A lone phenylalanine stands out on this mostly helical site of Rv0095c, a putative uncharacterized protein from Mycobacterium tuberculosis. It is the site's only aromatic residue, in the company of aliphatic side chains, acids and arginines. The binder is a nanobody (VHH).

Target sequence: MLANSREELVEVFDALDADLDRLDEVSFEVLSTPERLRSLERLECLARRLPAAQHTLINQLDTQASEEELGGTLCCALANRLRITKPEAGRRSAEAKP

Starting nanobody: QVQLQESGGGLVQPGGSLRLSCAASGFKIRHSIMSWVRQAPGEGREWVSYIDLENGDIYYADSVKGRFTIARDNVKNTLYLLMDSLKSDDTAVYYCARIGRSLFTDDPRYGRAVWGQGTQVTVSS

Backbone model:
Amino acid sequence: MLANSREELVEVFDALDADLDRLDEVSFEVLSTPERLRSLERLECLARRLPAAQHTLINQLDTQASEEELGGTLCCALANRLRITKPEAGRRSAEAKP
Amino acid sequence: QVQLQESGGGLVQPGGSLRLSCAASGFKIRHSIMSWVRQAPGEGREWVSYIDLENGDIYYADSVKGRFTIARDNVKNTLYLLMDSLKSDDTAVYYCARIGRSLFTDDPRYGRAVWGQGTQVTVSS
């Protein structure tokens, strides 16, 4: 029963940060080679899930934000804020389209 | 558990130098915003410096620019504050902090912080 409140968004990001902190501290010594390979696969799948949230945010910025609010075009704003190249910002914007 | 342990404070004469250390555990500083804050007796806390270790952005208060340098050793998971040309006005307890990123502001000074215990720096003749 998740409420879509500002506090809930903070809790979601805080929980992700906490789990990543724990992941940085764990040892995989107890795992066999096949289990380590499955762990790598799981991490890769998790990393691929983050773009869905990014695409939602980019689409909302594209449709709802003014250039004054962004400090420029969407592509420039993404490049500046995310510290990526403009070609990469363009690629992410294209991938975010419905 | 996120923990921060400061060390390296002490008594120095004006013009002297100190290096403060902040050993971190329970997280990797390389992904964090890390900071130094000081508090002199009877005064509020003053942000001295912060660094976003993910993107490299650094801030220094005007009162310390050119004299203090924030630094890190990611292998030792340790933050440093190199203090040169110390003045009596620099006398304070210095705290290390990890600053949480905020959805609501770009200013790290308003992020949620986890603090160390502090280390005393005293500059006097």

All structures here are computed, and each change is judged by how a model rates the predicted interface, with nothing measured. Numbering runs sequentially along each chain and follows no antibody scheme.

All three binding loops take part at the start. In CDR1, F27 and K28 rest against target D21 and D24, respectively. In CDR2, N55 and D57 meet target R83. In CDR3, R98, D106 and R112 form salt bridges with target D21, R81 and D14, respectively, while L103 and F104 provide hydrophobic contacts. Every replacement is made in the nanobody, on the current lead, which at first is the starting sequence.

## Design 1

Q: What does K28R + N55D, in CDR1 and CDR2, do?

A: Predicted affinity falls sharply. K28 and N55 lie against target D24 and R83 in the current lead, but the model cannot place the variant reliably. Its new contacts are therefore unknown, and this design alone cannot separate the two replacements.

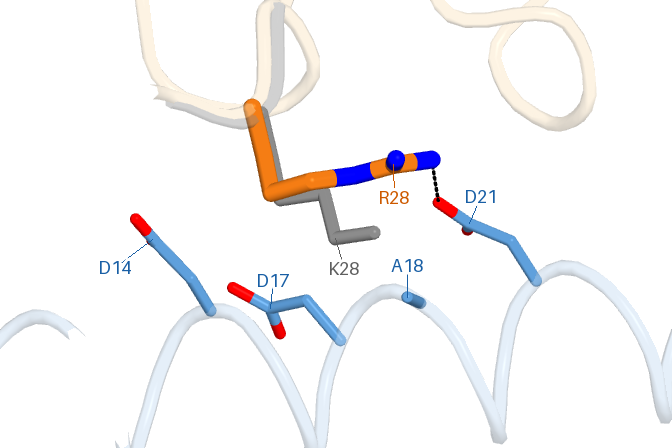
K28R near target D14, D17, A18 and D21, with the old binder laid onto the new pose, the old side chain gray, the new one orange and target residues blue. These views use one predicted model apiece and draw its polar contacts as dashes; the description keeps to bonds found in a majority of the models.

## Design 2

Q: How does Y110K + G111A, in CDR3, fare?

A: It is predicted to be tolerated, with no gain, and is not kept. Neither position holds a lasting contact before or after. The backbone of binder G26 and F27 picks up hydrogen bonds to target E25, without apparent benefit.

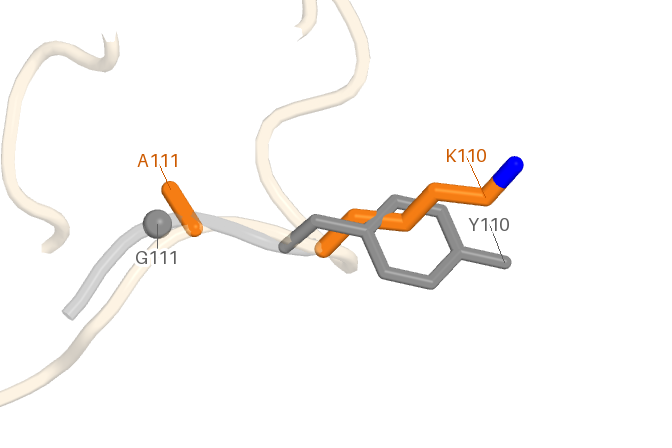
Y110K + G111A, with no target residue close enough to draw.

## Design 3

Q: What follows when F27R + F104E turns two aromatic rings into charges?

A: The pair is predicted to be very damaging. In the current lead, F27 leans on target D21 and F104 on target R6 and V10; the variant has no dependable placement. A glutamate would plausibly cover the valine poorly, though either replacement could be responsible.

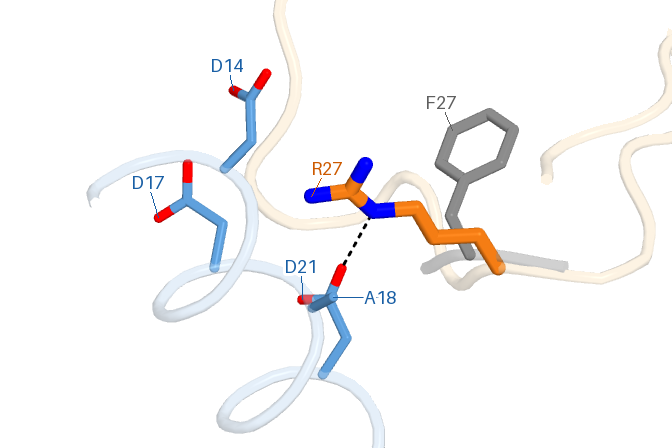
F27R near target D14, D17, A18 and D21, with the old binder laid onto the new pose.

## Design 4

Q: What is the effect of F27Y + H31Y, both in CDR1?

A: It scores level with the current lead, which stays. Y27 keeps a ring against target D21, and Y31, like the histidine, only grazes target D24. Binder K28 gains a salt bridge to that same aspartate, but the tyrosines seem to add little.

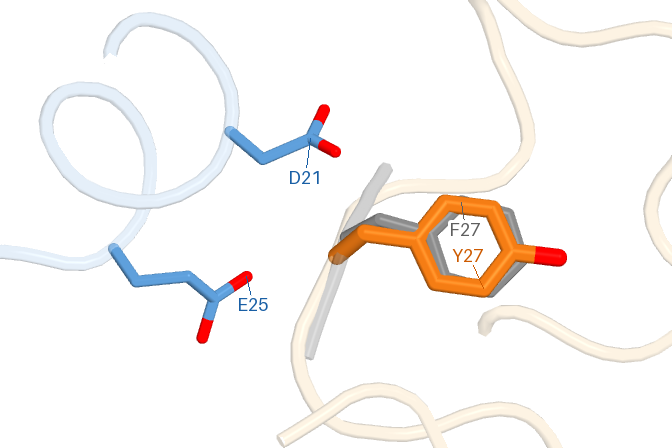
F27Y with target D21 and E25.

## Design 5

Q: How does the model treat R98Y + L103I, in CDR3?

A: The nanobody is much less likely to bind, by the model, and its position becomes uncertain. Tyrosine lacks the charge that pairs R98 with target D21, and isoleucine reshapes the side chain that fits against target L9, V10 and F13. Either change, or both, could explain the drop.

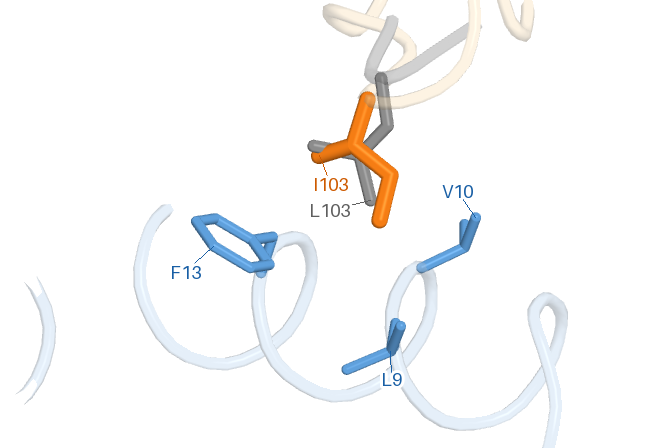
L103I with target L9, V10 and F13.

## Design 6

Q: What comes of K28R + Y110R, in CDR1 and CDR3?

A: Predicted affinity rises slightly, and this becomes the current lead. R28 stays against target D24 and adds a salt bridge to target E25, while position 110 remains without a stable partner. Arginine's broad, charged tip may suit the adjacent acids, though its effect is not isolated. Suspicion for design 1 now shifts toward N55D.

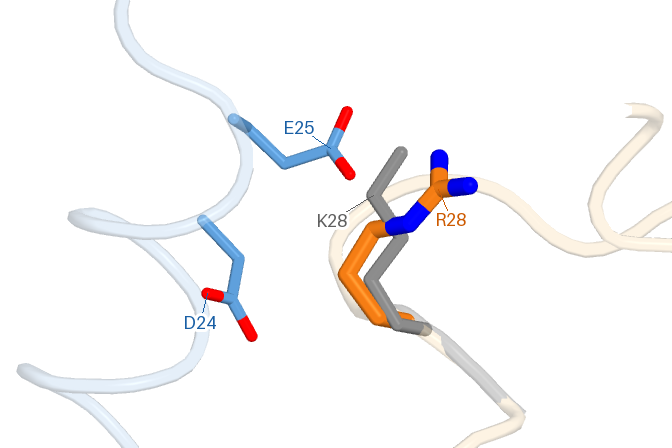
K28R with target D24 and E25.

## Design 7

Q: Where does H31N + L53V, in CDR1 and CDR2, land?

A: It is computed to be neutral and is not carried forward. N31 turns a faint contact with target D24 into a hydrogen bond, and position 53 engages nothing consistently with either side chain. The new bond may merely replace one to water.

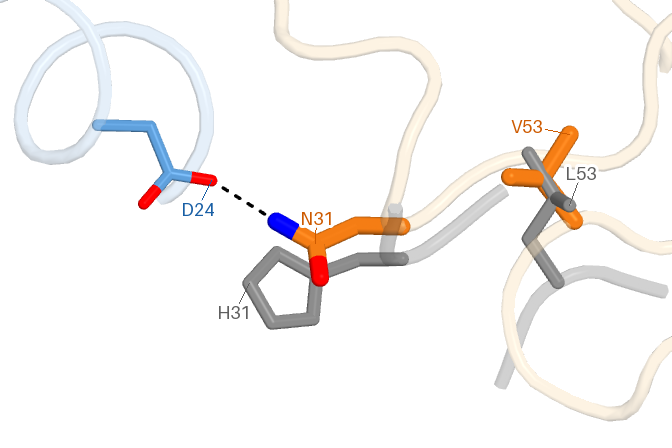
H31N + L53V with target D24.

## Design 8

Q: What happens with G26Y + S32A + N55W, across CDR1 and CDR2?

A: The set is predicted to be advantageous and becomes the current lead. Where N55 meets only target R83, W55 spreads over target L82 and R83, with a backbone hydrogen bond to the latter. A large ring plausibly suits both the leucine and the arginine's flat face. Position 26 still only brushes target D21 and E25, position 32 remains unengaged, and binder R28 now also presses against E25. The credit may be shared.

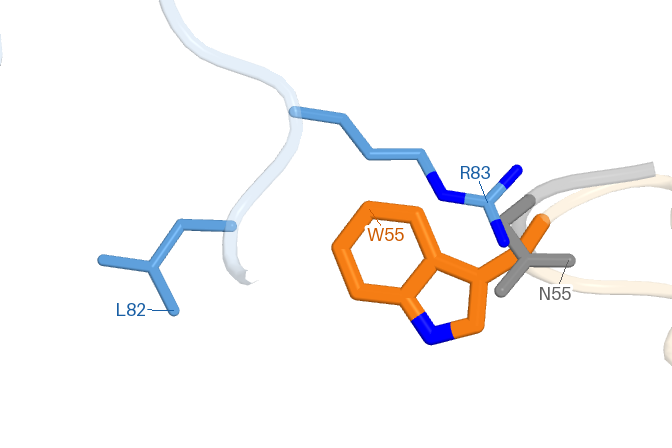
N55W with target L82 and R83.

## Design 9

Q: How does Y26G + A32S + W55D, at the same positions, compare?

A: It scores far below the current lead. D55 forms a salt bridge with target R83 but gives up target L82, while contacts at 26 and 32 are unchanged. Binder R28 loses its packing against target E25, and binder R112 its bridge to target D14. This is design 6 with N55D, so, as in design 1, aspartate looks unsuitable, perhaps because binder D57 already supplies a negative charge there.

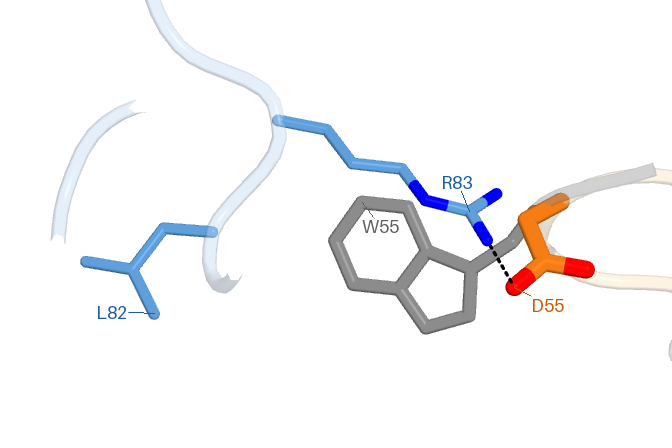
W55D with target L82 and R83.

## Design 10

Q: What does F27Y + D106W, in CDR1 and CDR3, bring?

A: It is computed to be slightly unfavorable. The ring at 27 shifts from target D21 to E25, which gains hydrogen bonds from the binder backbone. W106 lies against target R81 in place of a salt bridge. Since F27Y appears in the neutral design 4, the lost charge pair is the likelier cost.

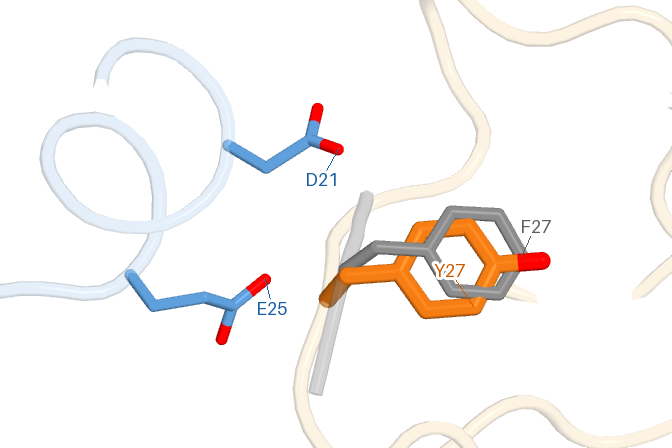
F27Y with target D21 and E25.

## Design 11

Q: What results from G100K + R110K, both in CDR3?

A: The nanobody is more likely to bind, by the model, and both lysines enter the current lead. Unlike the glycine, K100 just reaches target D14; position 110 still has no regular contact. So faint a touch hardly explains the gain, though added positive charge near the target's acids may help.

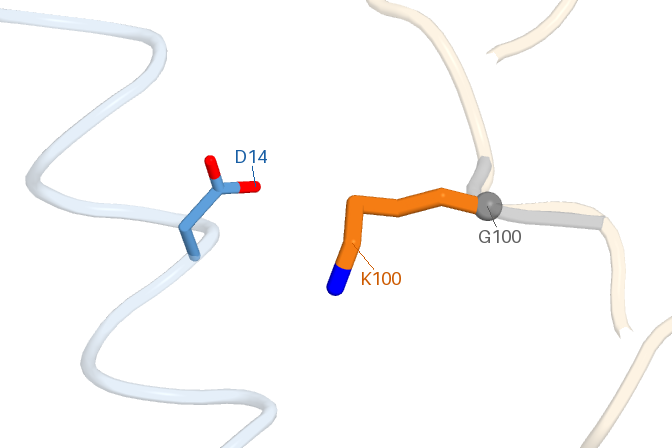
G100K with target D14.

## Design 12

Q: How does A32S + K100Y, in CDR1 and CDR3, perform?

A: Predicted affinity holds steady, and the current lead is retained. Position 32 stays out of the interface, and Y100 skims target D17 instead of D14. Positive charge at 100 thus seems dispensable; simply having a side chain there may count for more.

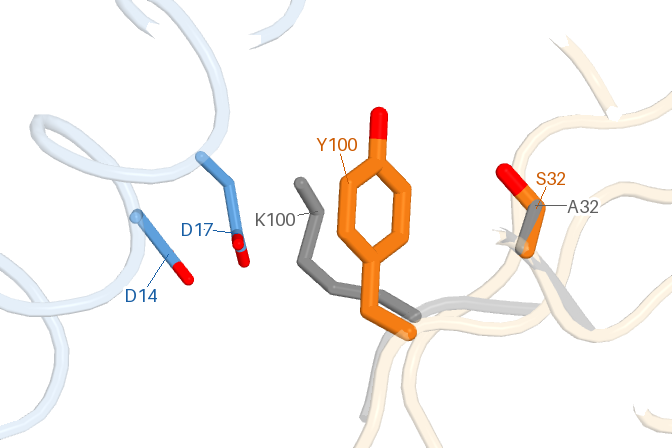
A32S + K100Y with target D14 and D17.

## Design 13

Q: What is the outcome of R28H + R98K, in CDR1 and CDR3?

A: It is predicted to be damaging. H28 hydrogen-bonds to target E25 and the backbone of target D24, but lacks arginine's salt bridge. K98 preserves the bridge to target D21, while target D14 switches partners from binder R112 to K100. Losing the charge at 28 is a plausible cause, though the CDR3 changes may contribute.

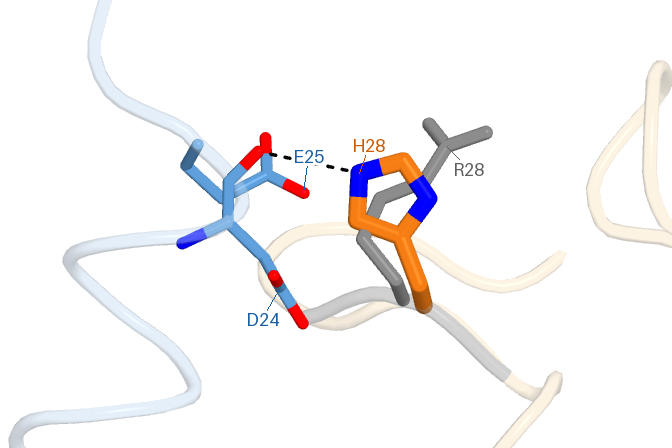
R28H with target D24 and E25.

## Design 14

Q: What does the model make of R28K + A32S + W55N, in CDR1 and CDR2?

A: Predicted affinity falls. K28 keeps the salt bridge to target E25 but no longer packs against it, N55 holds target R83 but misses L82, and position 32 remains idle. With A32S tolerated in design 12, the smaller contact surfaces at 28 and 55 are the probable explanation.

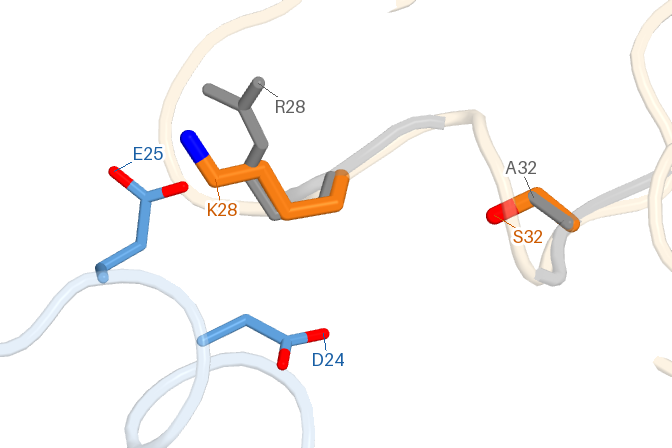
R28K + A32S with target D24 and E25.

## Design 15

Q: How does K100Y + R101P, in CDR3, turn out?

A: It scores slightly below the current lead. Y100 exchanges a glancing contact with target D14 for packing against target D17 and a hydrogen bond to target D21, while binder R28 loses its packing on target E25. Position 101 has no firm contact either way, but proline may constrain the loop, and the pair removes two positive charges.

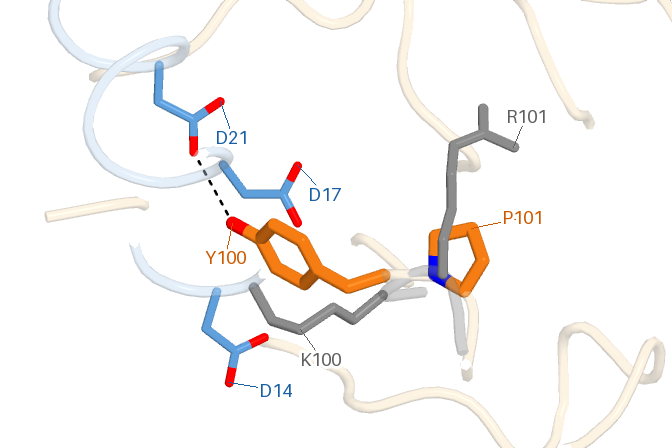
K100Y + R101P with target D14, D17 and D21.

## Design 16

Q: What is predicted for Y26G + R28K + G111A, in CDR1 and CDR3?

A: The combination is computed to be unfavorable. K28 again retains the bridge to target E25 while losing the packing. Position 26 stays at the fringe of target D21 and E25, and 111 stays unengaged. G111A appears in the neutral design 2, so the CDR1 replacements are the stronger suspects.

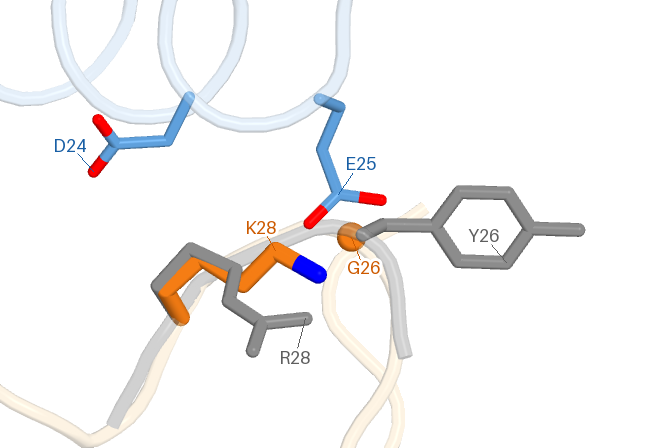
Y26G + R28K with target D24 and E25.

## Design 17

Q: What does Y26G + E54A, in CDR1 and CDR2, do?

A: The nanobody is less likely to bind, by the model. Contacts at the replaced positions do not explain this: 26 still skirts target D21 and E25, and 54 has no settled partner. Elsewhere, binder R28 loses its bridge to target E25, although binder F27 and H31 gain hydrogen bonds. Y26 may help position CDR1, but E54A cannot be excluded.

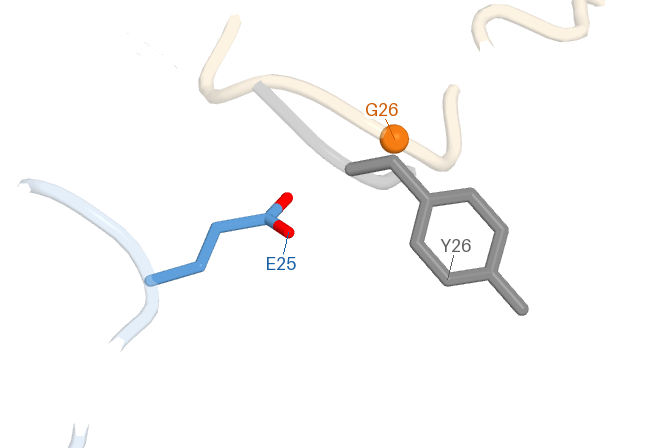
Y26G with target E25.

## What the target favors

Design 11 is the best overall. Carrying G26Y + K28R + S32A + N55W + G100K + Y110K, it scores far above the start, with moderate confidence in its predicted interface.

Final nanobody: QVQLQESGGGLVQPGGSLRLSCAASYFRIRHAIMSWVRQAPGEGREWVSYIDLEWGDIYYADSVKGRFTIARDNVKNTLYLLMDSLKSDDTAVYYCARIKRSLFTDDPRKGRAVWGQGTQVTVSS

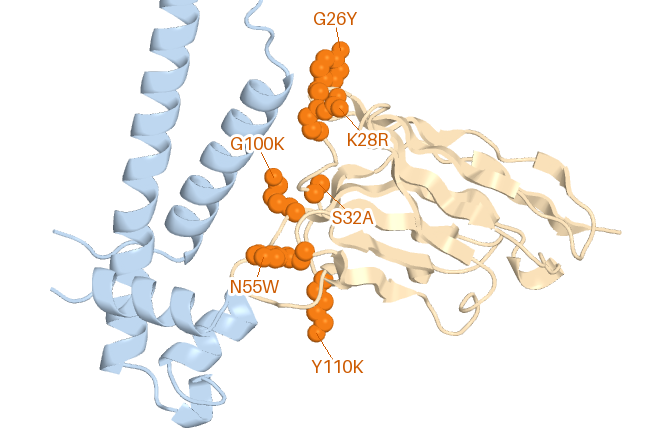
The whole final complex, with the target pale blue, the binder pale orange and side chains that differ from the start as orange spheres.

The predictions favor a binder that matches the site's charges. Binder R28, R30, R98 and R112 pair with target E25, D24, D21 and D14, respectively, while binder D57 and D106 answer target R83 and R81. At 28, arginine appears preferable to lysine or histidine, probably because it combines a salt bridge with broader packing.

They also favor large hydrophobic side chains: binder L103 and F104 over the target's L9, V10 and F13 patch, W55 across target L82 and R83, and an aromatic ring at 27 against target D21. Binder Y26 seems worth keeping despite its light contact, and position 100 accepts lysine or tyrosine.

The clearest things to avoid, by the model, are aspartate at 55 and the pairs F27R + F104E and R98Y + L103I. An extra hydrogen bond or salt bridge is no assurance of higher predicted affinity, especially when packing is given up to make it.